The target is a fascin domain-containing protein from Adineta ricciae.

Target sequence (residues cited without a prefix): MRVLPIQICIGDLDKERLEKAKRLKDNYDNVGLKQVQYDLVKNAGHDSSSMRNIVSAFFRSVLSDVHQTANDRIASGPSETAYRVIALRSNANGKFVCAENAGRDSLIANRDSVAGWETFDMITLEGGNVALKSHANGRYVCAENGGNGTLIASRKKINTWETFRKVDRGNGKVAFIAVNGKYVCAGNFGNSELTADRDNAGNWETFDVVEK

Starting antibody Fv (heavy chain H: and light chain L:, each numbered sequentially): VH: QVQLQQSDAELVKPGASVKISCKASGYTFTSYVMHWVKQKPEQGLEWIGYIATFNGNTKYNEKFKGKATLTADKSSSTAYMQLNSLTSEDSAVYFCKMTRRFYWGQGTTLTVSS VL: DIVMTQSQKFMSTSLGNRVSVTCKASQNIDSELAWFQQKPGQSPKTLIYSADDRYSGVPDRFTGSGSGTDFTLTINNVQSEDLAEYFCQQEYTETTTFGGGTKLEIK

The two are predicted to dock like this:
Amino acid sequence: MRVLPIQICIGDLDKERLEKAKRLKDNYDNVGLKQVQYDLVKNAGHDSSSMRNIVSAFFRSVLSDVHQTANDRIASGPSETAYRVIALRSNANGKFVCAENAGRDSLIANRDSVAGWETFDMITLEGGNVALKSHANGRYVCAENGGNGTLIASRKKINTWETFRKVDRGNGKVAFIAVNGKYVCAGNFGNSELTADRDNAGNWETFDVVEK
Amino acid sequence: QVQLQQSDAELVKPGASVKISCKASGYTFTSYVMHWVKQKPEQGLEWIGYIATFNGNTKYNEKFKGKATLTADKSSSTAYMQLNSLTSEDSAVYFCKMTRRFYWGQGTTLTVSS
Amino acid sequence: DIVMTQSQKFMSTSLGNRVSVTCKASQNIDSELAWFQQKPGQSPKTLIYSADDRYSGVPDRFTGSGSGTDFTLTINNVQSEDLAEYFCQQEYTETTTFGGGTKLEIK
Repeated sequence: MRVLPIQICIGDLDKERLEKAKRLKDNYDNVGLKQVQYDLVKNAGHDSSSMRNIVSAFFRSVLSDVHQTANDRIASGPSETAYRVIALRSNANGKFVCAENAGRDSLIANRDSVAGWETFDMITLEGGNVALKSHANGRYVCAENGGNGTLIASRKKINTWETFRKVDRGNGKVAFIAVNGKYVCAGNFGNSELTADRDNAGNWETFDVVEK
Repeated sequence: QVQLQQSDAELVKPGASVKISCKASGYTFTSYVMHWVKQKPEQGLEWIGYIATFNGNTKYNEKFKGKATLTADKSSSTAYMQLNSLTSEDSAVYFCKMTRRFYWGQGTTLTVSS
Repeated sequence: DIVMTQSQKFMSTSLGNRVSVTCKASQNIDSELAWFQQKPGQSPKTLIYSADDRYSGVPDRFTGSGSGTDFTLTINNVQSEDLAEYFCQQEYTETTTFGGGTKLEIK
């Protein structure tokens, strides 16, 4: 029986996200993945160089048969989920995506700076997919009505409408494909709410991922 | 503030058609799908369908396919529901309702009388 | 379609009591359930969304609970203005559906 070693690596930027890491760890335990390494990187927001060192040490330890990566995730209370704390800047207009009205309104690229309503946890899922959790209200961005609605941070759980395929566009740029197979678009040069209605990705469908 | 203003009560004969309007104000009309709901006395609430106001896509309850037609006019911020081939079973109060923002129109009473 | 069942069509209570209105979904809907109040002659008014989130302006004596298939609206310290019909609605699927309603009487 193969034991797949798994490393969960998270900065201490937002302690509420630690609960999600616990759920991920529990899911791995439930499917028989018994070795999970859990690293909380202090004072590391989005500094990938600090996390690269920890990831490299993890791979070396796997090859050397080193065990006892902490099971302290339950004992310490906080759980860690593999995610990035980000903002999304639309290439349509250079503005940041906002979960308007404290997350109650549709996402729109209308802000010049990043505060809570423009900050998301980008959570890595299987198959190159991601979910986006808004800091405005702790809810997941949803392509409402199977992608026929706008994008709103409205849901408490990740199901198919909250799952986006992240497409690498190069140079730190991404596009997102929603449940309906369409690209998320900041339409009308970014002046319209985000919708998943485009077959191809151009500037209106391209976002800079800005680490926070 | 958000308001969904529906057209006035209608009294119509069996076999006719009617078009009920729902004018939205106080929010961006294209941001939310618009649902339509039927309420008959003693029978509760029944979902008819929705229209995605930004692109015109619709979804219908199977029971209302062929009975109801949903449209929207972005320039007037107004959603419409046309009901065809009216019978006494279509006598009800009809509501428009926004998705996820939880606002309801005031209702439009339809009476189909022989 | 997901069937939403409110097994009690009528409930009677006294001022100041606690009452619980139940709603059962025919399949898992996670927490995607809303509760509405409809007073005679009026349009429905949202009380609770996402199973347990109170809508703006709704008194805190209204609480929602449950997940999966079994949901409850609890009204604490019932007031005379709570005379109404209460409906649940699932927003889990595009083909949203409503419960049959529960009429609350106040003696």

All structures and changes in binding described here are predicted by computation, and none is measured.

Following H:p.Thr28Val, the complex shows essentially unchanged predicted binding. This CDR-H1 position only grazes Glu193 with either side chain, so exchanging a hydroxyl for a methyl probably costs and gains little. The starting design remains the running best.

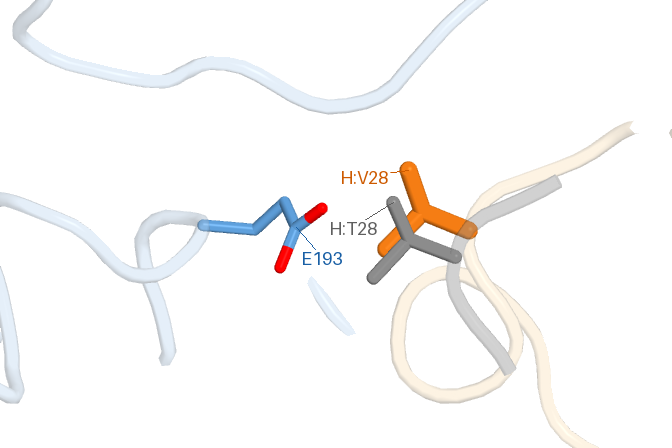
H:p.Thr28Val beside Glu193, with the old side chain in gray, the new one in orange and target residues in blue. The close-ups each come from a single predicted structure, whose polar contacts are dashed; the text goes by what most predictions agree on, which may be fewer bonds.

The H:p.Phe54Leu variant is predicted to bind about as strongly as the running best. In CDR-H2, the ring lies against Asn148, Gly149, Thr195 and Asp197, whereas leucine keeps only Thr195 and the pose shifts. A smaller hydrophobic side chain seems tolerated, but it is not adopted.

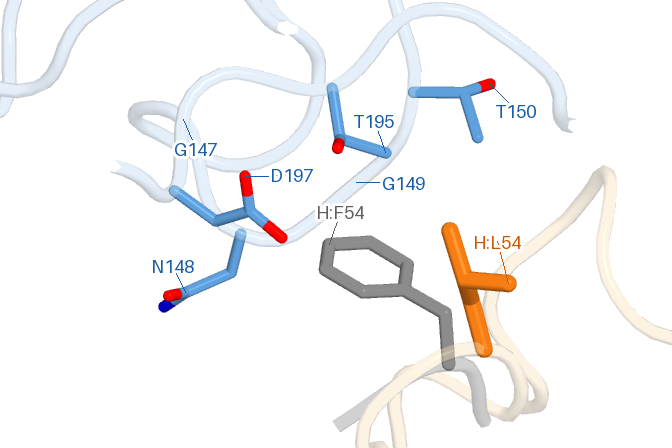
H:p.Phe54Leu with Asn148, Gly149, Thr195 and Asp197.

Next comes H:p.Phe29Leu, and predicted affinity improves. The CDR-H1 phenylalanine has no lasting target contact, while leucine rests against Glu193. Elsewhere, H:Arg100 settles against Ser154, and H:Ala52, H:Phe54 and H:Asn57 let go of Asn148. The smaller, more flexible residue may let the loop seat differently. This becomes the running best.

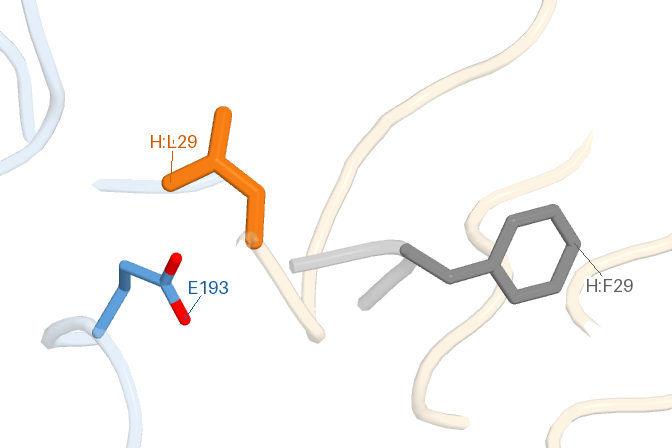
H:p.Phe29Leu near Glu193, with the old binder laid onto the new pose.

If H:p.Leu29Phe + L:p.Ser31Asp + L:p.Glu94Leu is introduced, the prediction is severe impairment. Beforehand, H:Leu29 meets Glu193, L:Ser31 brushes Lys156, and L:Glu94 in CDR-L3 lies against Asn145, Gly146 and Trp161. The variant cannot be placed reliably on the target, so there are no new contacts to explain the loss. The set is dropped.

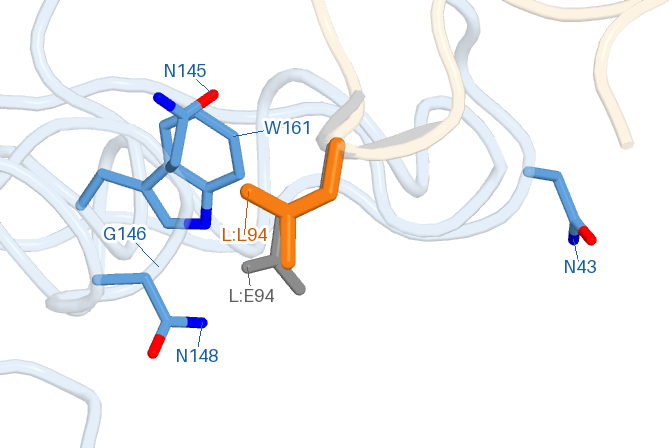
L:p.Glu94Leu with Asn145, Gly146, Asn148 and Trp161.

Following H:p.Ser31Tyr + H:p.Arg100Trp + L:p.Asp30Trp, modelled binding is impaired. H:Tyr31 spreads over Thr150, Ser192 and Thr195 but lacks serine's side-chain hydrogen bond to Glu193. In CDR-H3, H:Trp100 removes a positive charge close to Arg155 and contacts Arg104, Ile152 and Ser154. In CDR-L1, however, tryptophan forfeits aspartate's salt bridge to Lys157 and hydrogen bond to Asn159. Added aromatic surface apparently does not repay the lost polar pairings, and the running best stands.

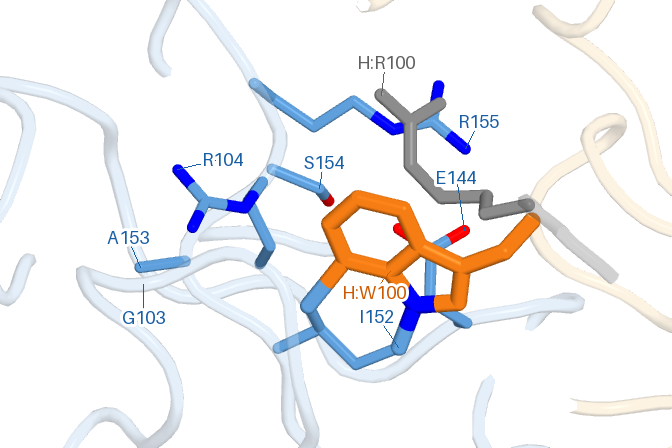
H:p.Arg100Trp with Arg104, Ile152, Ser154 and Arg155.

The H:p.Tyr50Asp + L:p.Ser31Gly + L:p.Glu32Phe variant is predicted to bind far less strongly than the running best. H:Tyr50 in CDR-H2 packs against and hydrogen-bonds to Asn145 and Asn148, and L:Glu32 forms a salt bridge with Arg155, while L:Ser31 hardly engages. No dependable pose emerges afterwards. Shortening the tyrosine and removing the glutamate's charge are both plausible causes, and nothing is kept.

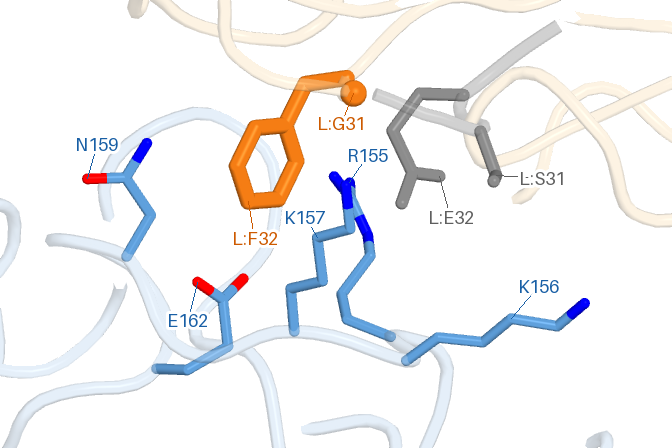
L:p.Glu32Phe + L:p.Ser31Gly with Arg155, Lys156, Lys157 and Asn159.

With L:p.Tyr92Ser, predicted affinity is roughly maintained. The CDR-L3 tyrosine lies against Lys42 and hydrogen-bonds to it through the backbone. Serine merely skims Arg155 and Trp161, and H:Arg100 loses its packing against Ser154. The Lys42 contact thus looks dispensable, though the running best is unchanged.

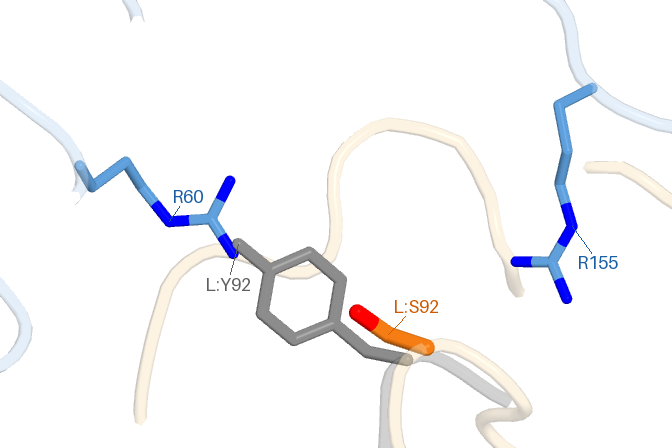
L:p.Tyr92Ser with Arg60 and Arg155, the old binder laid onto the new pose.

If H:p.Val33Thr is introduced, little change in binding is expected. In CDR-H1, valine's packing against Asn145 gives way to a hydrogen bond with the Asn148 backbone. CDR-H2 gains contacts with Asn148, while H:Arg100 no longer rests on Ser154. The exchanges seem to cancel, and valine stays.

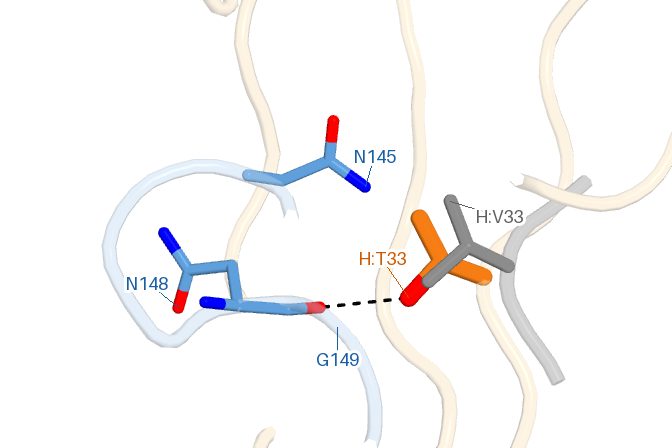
H:p.Val33Thr with Asn145, Asn148 and Gly149.

Following H:p.Tyr50Glu + H:p.Phe54Glu + L:p.Ser31Thr, predicted binding is greatly impaired. The CDR-H2 rings that cover Asn145, Asn148, Gly149 and Thr195 both become acids, alongside a mild change near Lys156. No trustworthy pose is found. Burying carboxylates against a largely uncharged surface, with Asp197 nearby, would plausibly be costly. The set is discarded.

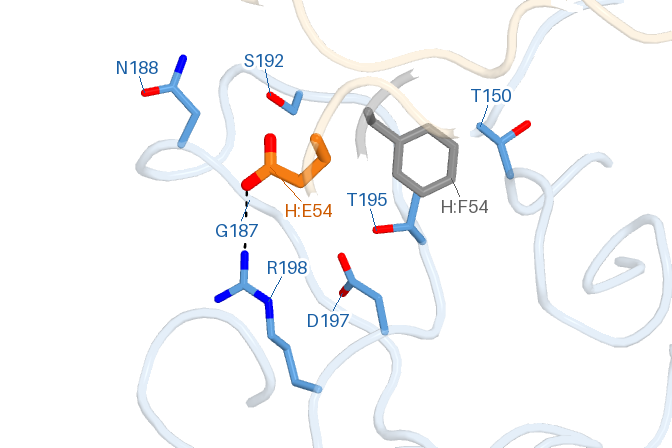
H:p.Phe54Glu with Thr150, Thr195, Asp197 and Arg198.

The H:p.Tyr50Asp + H:p.Phe54Pro + L:p.Asp52Asn variant is modelled as binding less strongly than the running best. H:Asp50 hydrogen-bonds to Asn145 but misses Asn148, and H:Pro54 keeps Thr195 without Gly149. In CDR-L2, the salt bridge to Lys156 becomes a neutral hydrogen bond. H:Arg101 also loses its salt bridge to Asp105. Every substituted site gives something up, so the cause may be shared, and none is retained.

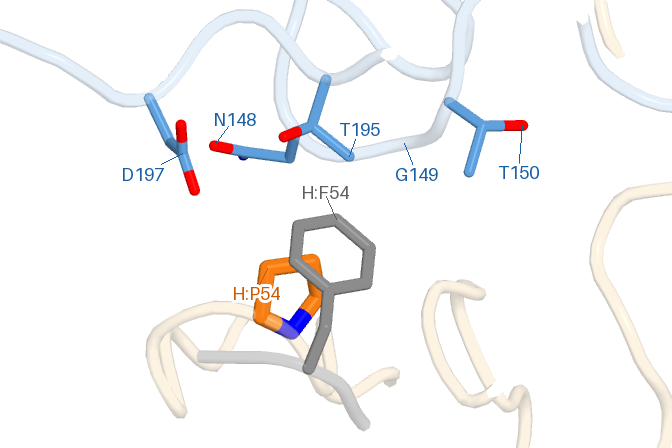
H:p.Phe54Pro with Asn148, Gly149, Thr195 and Asp197.

For H:p.Thr30Leu + L:p.Tyr55Asp + L:p.Tyr92Phe, predicted affinity improves. H:Leu30, like threonine, only grazes Glu193. L:Phe92 exchanges Lys42 for faint contacts with Arg155, Asn159 and Trp161. In CDR-L2, a tyrosine with no stable contact becomes an aspartate that forms a salt bridge with Arg104. That charge pair is the likeliest explanation, although it is not tested alone. All three enter the running best.

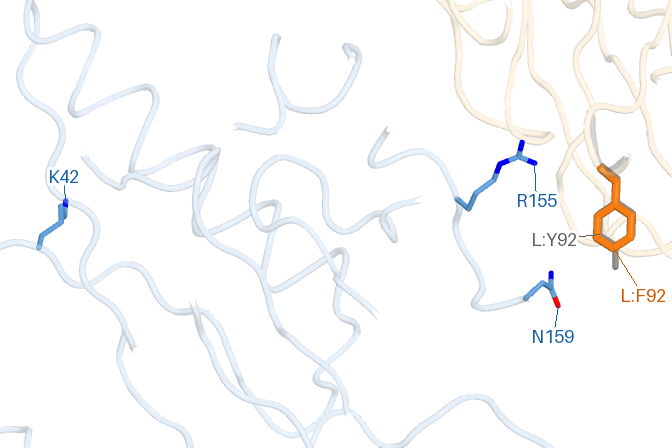
L:p.Tyr92Phe with Lys42, Arg155 and Asn159.

If H:p.Leu29Phe + H:p.Leu30Thr + L:p.Asp55Tyr is introduced, the prediction is impairment. These reversions remove the Arg104 salt bridge, H:Phe102's packing against Arg104, and the backbone hydrogen bond from H:Ser31 to Glu193. CDR-H1 instead hydrogen-bonds to Asp105, Ser106 and Thr150, evidently without compensating. The result supports the two leucines and the aspartate as a group, and they stay.

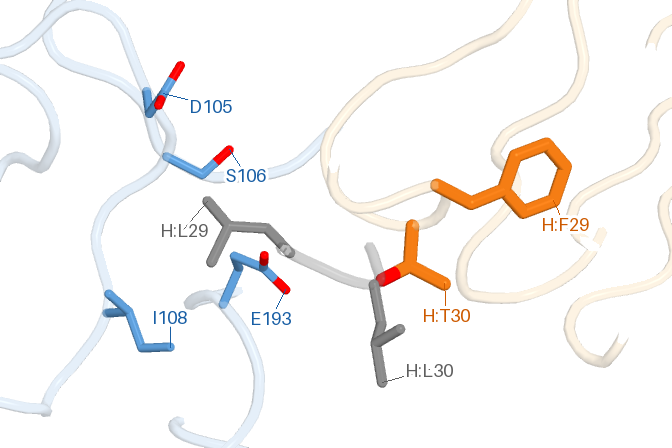
H:p.Leu30Thr + H:p.Leu29Phe with Asp105, Ser106, Ile108 and Glu193.

Following H:p.Phe54Leu + H:p.Arg100Lys + L:p.Asp53Glu, computed binding is impaired. H:Leu54 contacts Thr195 and Asp197 instead of Gly149 and Thr195. H:Lys100 lies against Ile152, without arginine's salt bridge to Glu144 or hydrogen bond to the Ser154 backbone. L:Glu53 pairs with Arg139 only, whereas aspartate also holds Lys156. Since the leucine was tolerated earlier, the charge-preserving swaps are the likelier causes, suggesting that length and shape matter as well as charge. The running best stands.

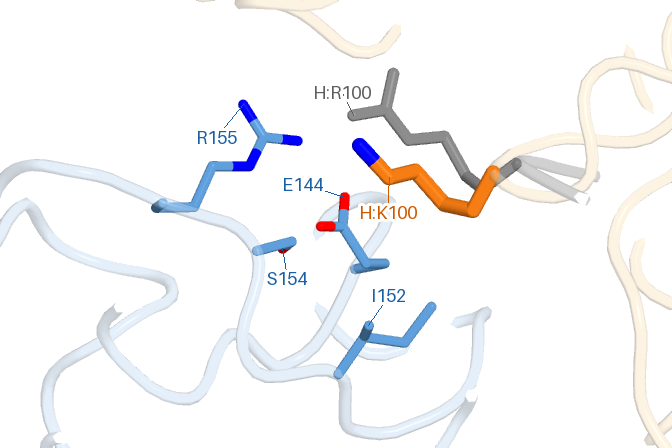
H:p.Arg100Lys with Glu144, Ile152, Ser154 and Arg155.

The H:p.Leu30Asn + L:p.Phe92Trp + L:p.Glu94Ile variant is predicted to bind far less strongly than the running best. H:Asn30 gains hydrogen bonds to Asn191 and Glu193, L:Trp92 reaches Arg73, Ile74 and Ala75, and L:Ile94 trades Gly146 for Asn71. Meanwhile, the L:Asp30 salt bridge to Lys157 disappears, as does packing by H:Val33 and H:Phe102. A bulkier, more hydrophobic CDR-L3 may pull the binder off its established contacts. The set is dropped.

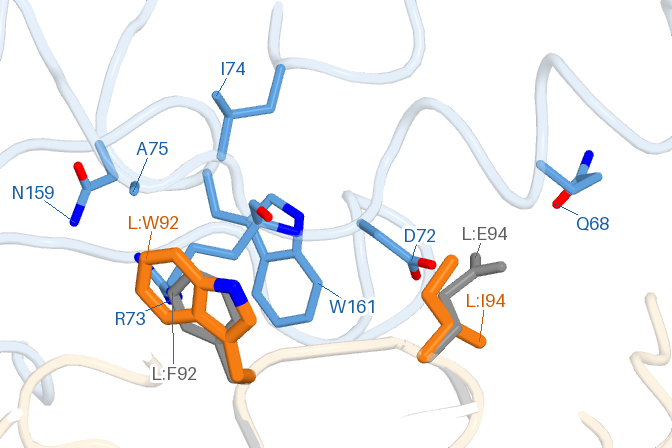
L:p.Glu94Ile + L:p.Phe92Trp with Arg73, Ile74, Ala75, Asn159 and Trp161, the old binder laid onto the new pose.

With H:p.Tyr27Lys + H:p.Arg101Tyr + L:p.Thr95Ser, predicted affinity improves. The salt bridge to Asp105 passes from H:Arg101 in CDR-H3 to H:Lys27 in CDR-H1. H:Tyr101 has no persistent target contact, nor does L:95 before or after. H:Leu30 gains Asn191, H:Ser31 hydrogen-bonds to Ser192, and H:Thr99 contacts Glu144 as H:Arg100 releases it. Moving the positive charge may seat CDR-H1 more closely, though no substitution is isolated. This becomes the running best.

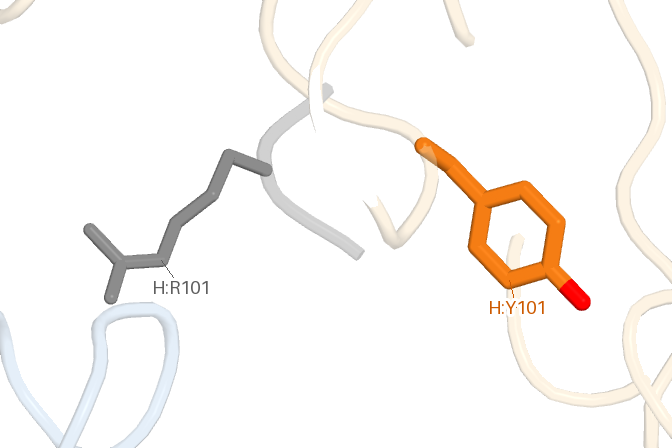
H:p.Arg101Tyr, with the old binder laid onto the new pose and no target residue close enough to be drawn.

If H:p.Tyr32Trp + H:p.Tyr103Phe + L:p.Asp30Ser is introduced, severe impairment is predicted. H:Trp32 loses tyrosine's slight contact with Thr150, and H:Phe103 lacks the hydroxyl that bonds to Asp105. L:Ser30 only skims Lys157 and Asn159, giving up the salt bridge and hydrogen bond. Packing by H:Leu30 and H:Val33 is lost too. Removing polar anchors from both chains probably explains much of the decline, and the set is not kept.

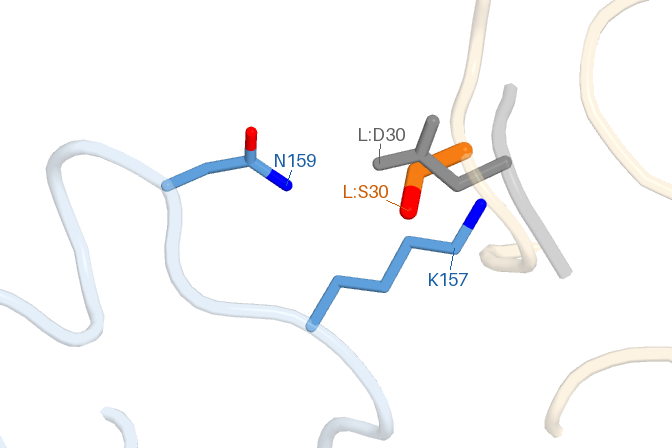
L:p.Asp30Ser with Lys157 and Asn159.

The best design overall carries H:p.Tyr27Lys + H:p.Phe29Leu + H:p.Thr30Leu + H:p.Arg101Tyr + L:p.Tyr55Asp + L:p.Tyr92Phe + L:p.Thr95Ser. It is predicted to bind far better than the starting design, with a confidently modelled interface.

Final sequence: VH: QVQLQQSDAELVKPGASVKISCKASGKTLLSYVMHWVKQKPEQGLEWIGYIATFNGNTKYNEKFKGKATLTADKSSSTAYMQLNSLTSEDSAVYFCKMTRYFYWGQGTTLTVSS VL: DIVMTQSQKFMSTSLGNRVSVTCKASQNIDSELAWFQQKPGQSPKTLIYSADDRDSGVPDRFTGSGSGTDFTLTINNVQSEDLAEYFCQQEFTESTTFGGGTKLEIK

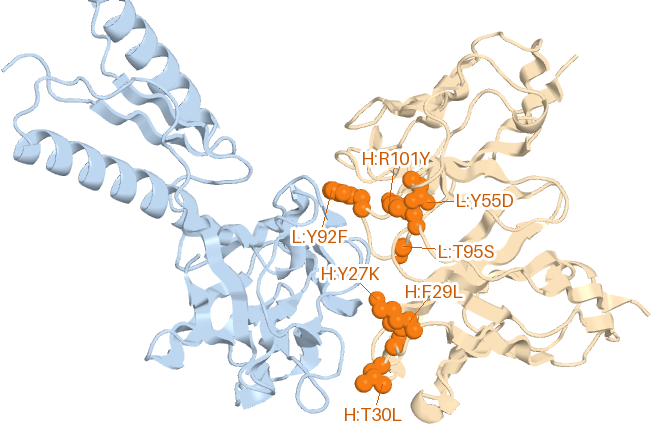
The whole final complex, with the target in pale blue, the binder in pale orange and side chains that differ from the start as orange spheres.

Against this target, the predictions favor an acidic light chain facing the basic residues. L:Asp30 pairs with Lys157, L:Glu32 with Arg155, L:Asp52 with Lys156, L:Asp53 with Arg139 and Lys156, and L:Asp55 with Arg104. Asp105 is best served by a positive charge at H:27 together with the hydroxyl of H:Tyr103.

Around Asn145, Asn148 and Gly149, the predictions favor uncharged heavy-chain packing: tyrosine at H:50, a hydrophobic residue at H:54, and valine or threonine at H:33, with L:Glu94 alongside. They also favor leucines at H:29 and H:30, serine at H:31 for Ser192 and Glu193, and arginine at H:100 beside Ser154. H:28 accepts valine, and L:92 tolerates serine.

The changes to avoid are acids at H:50 or H:54, loss or lengthening of the light-chain aspartates, hydrophobic replacements for L:Glu32 or L:Glu94, and tryptophans that add surface while established polar contacts disappear. These warnings come from combined substitutions, so each is an inference about the individual position.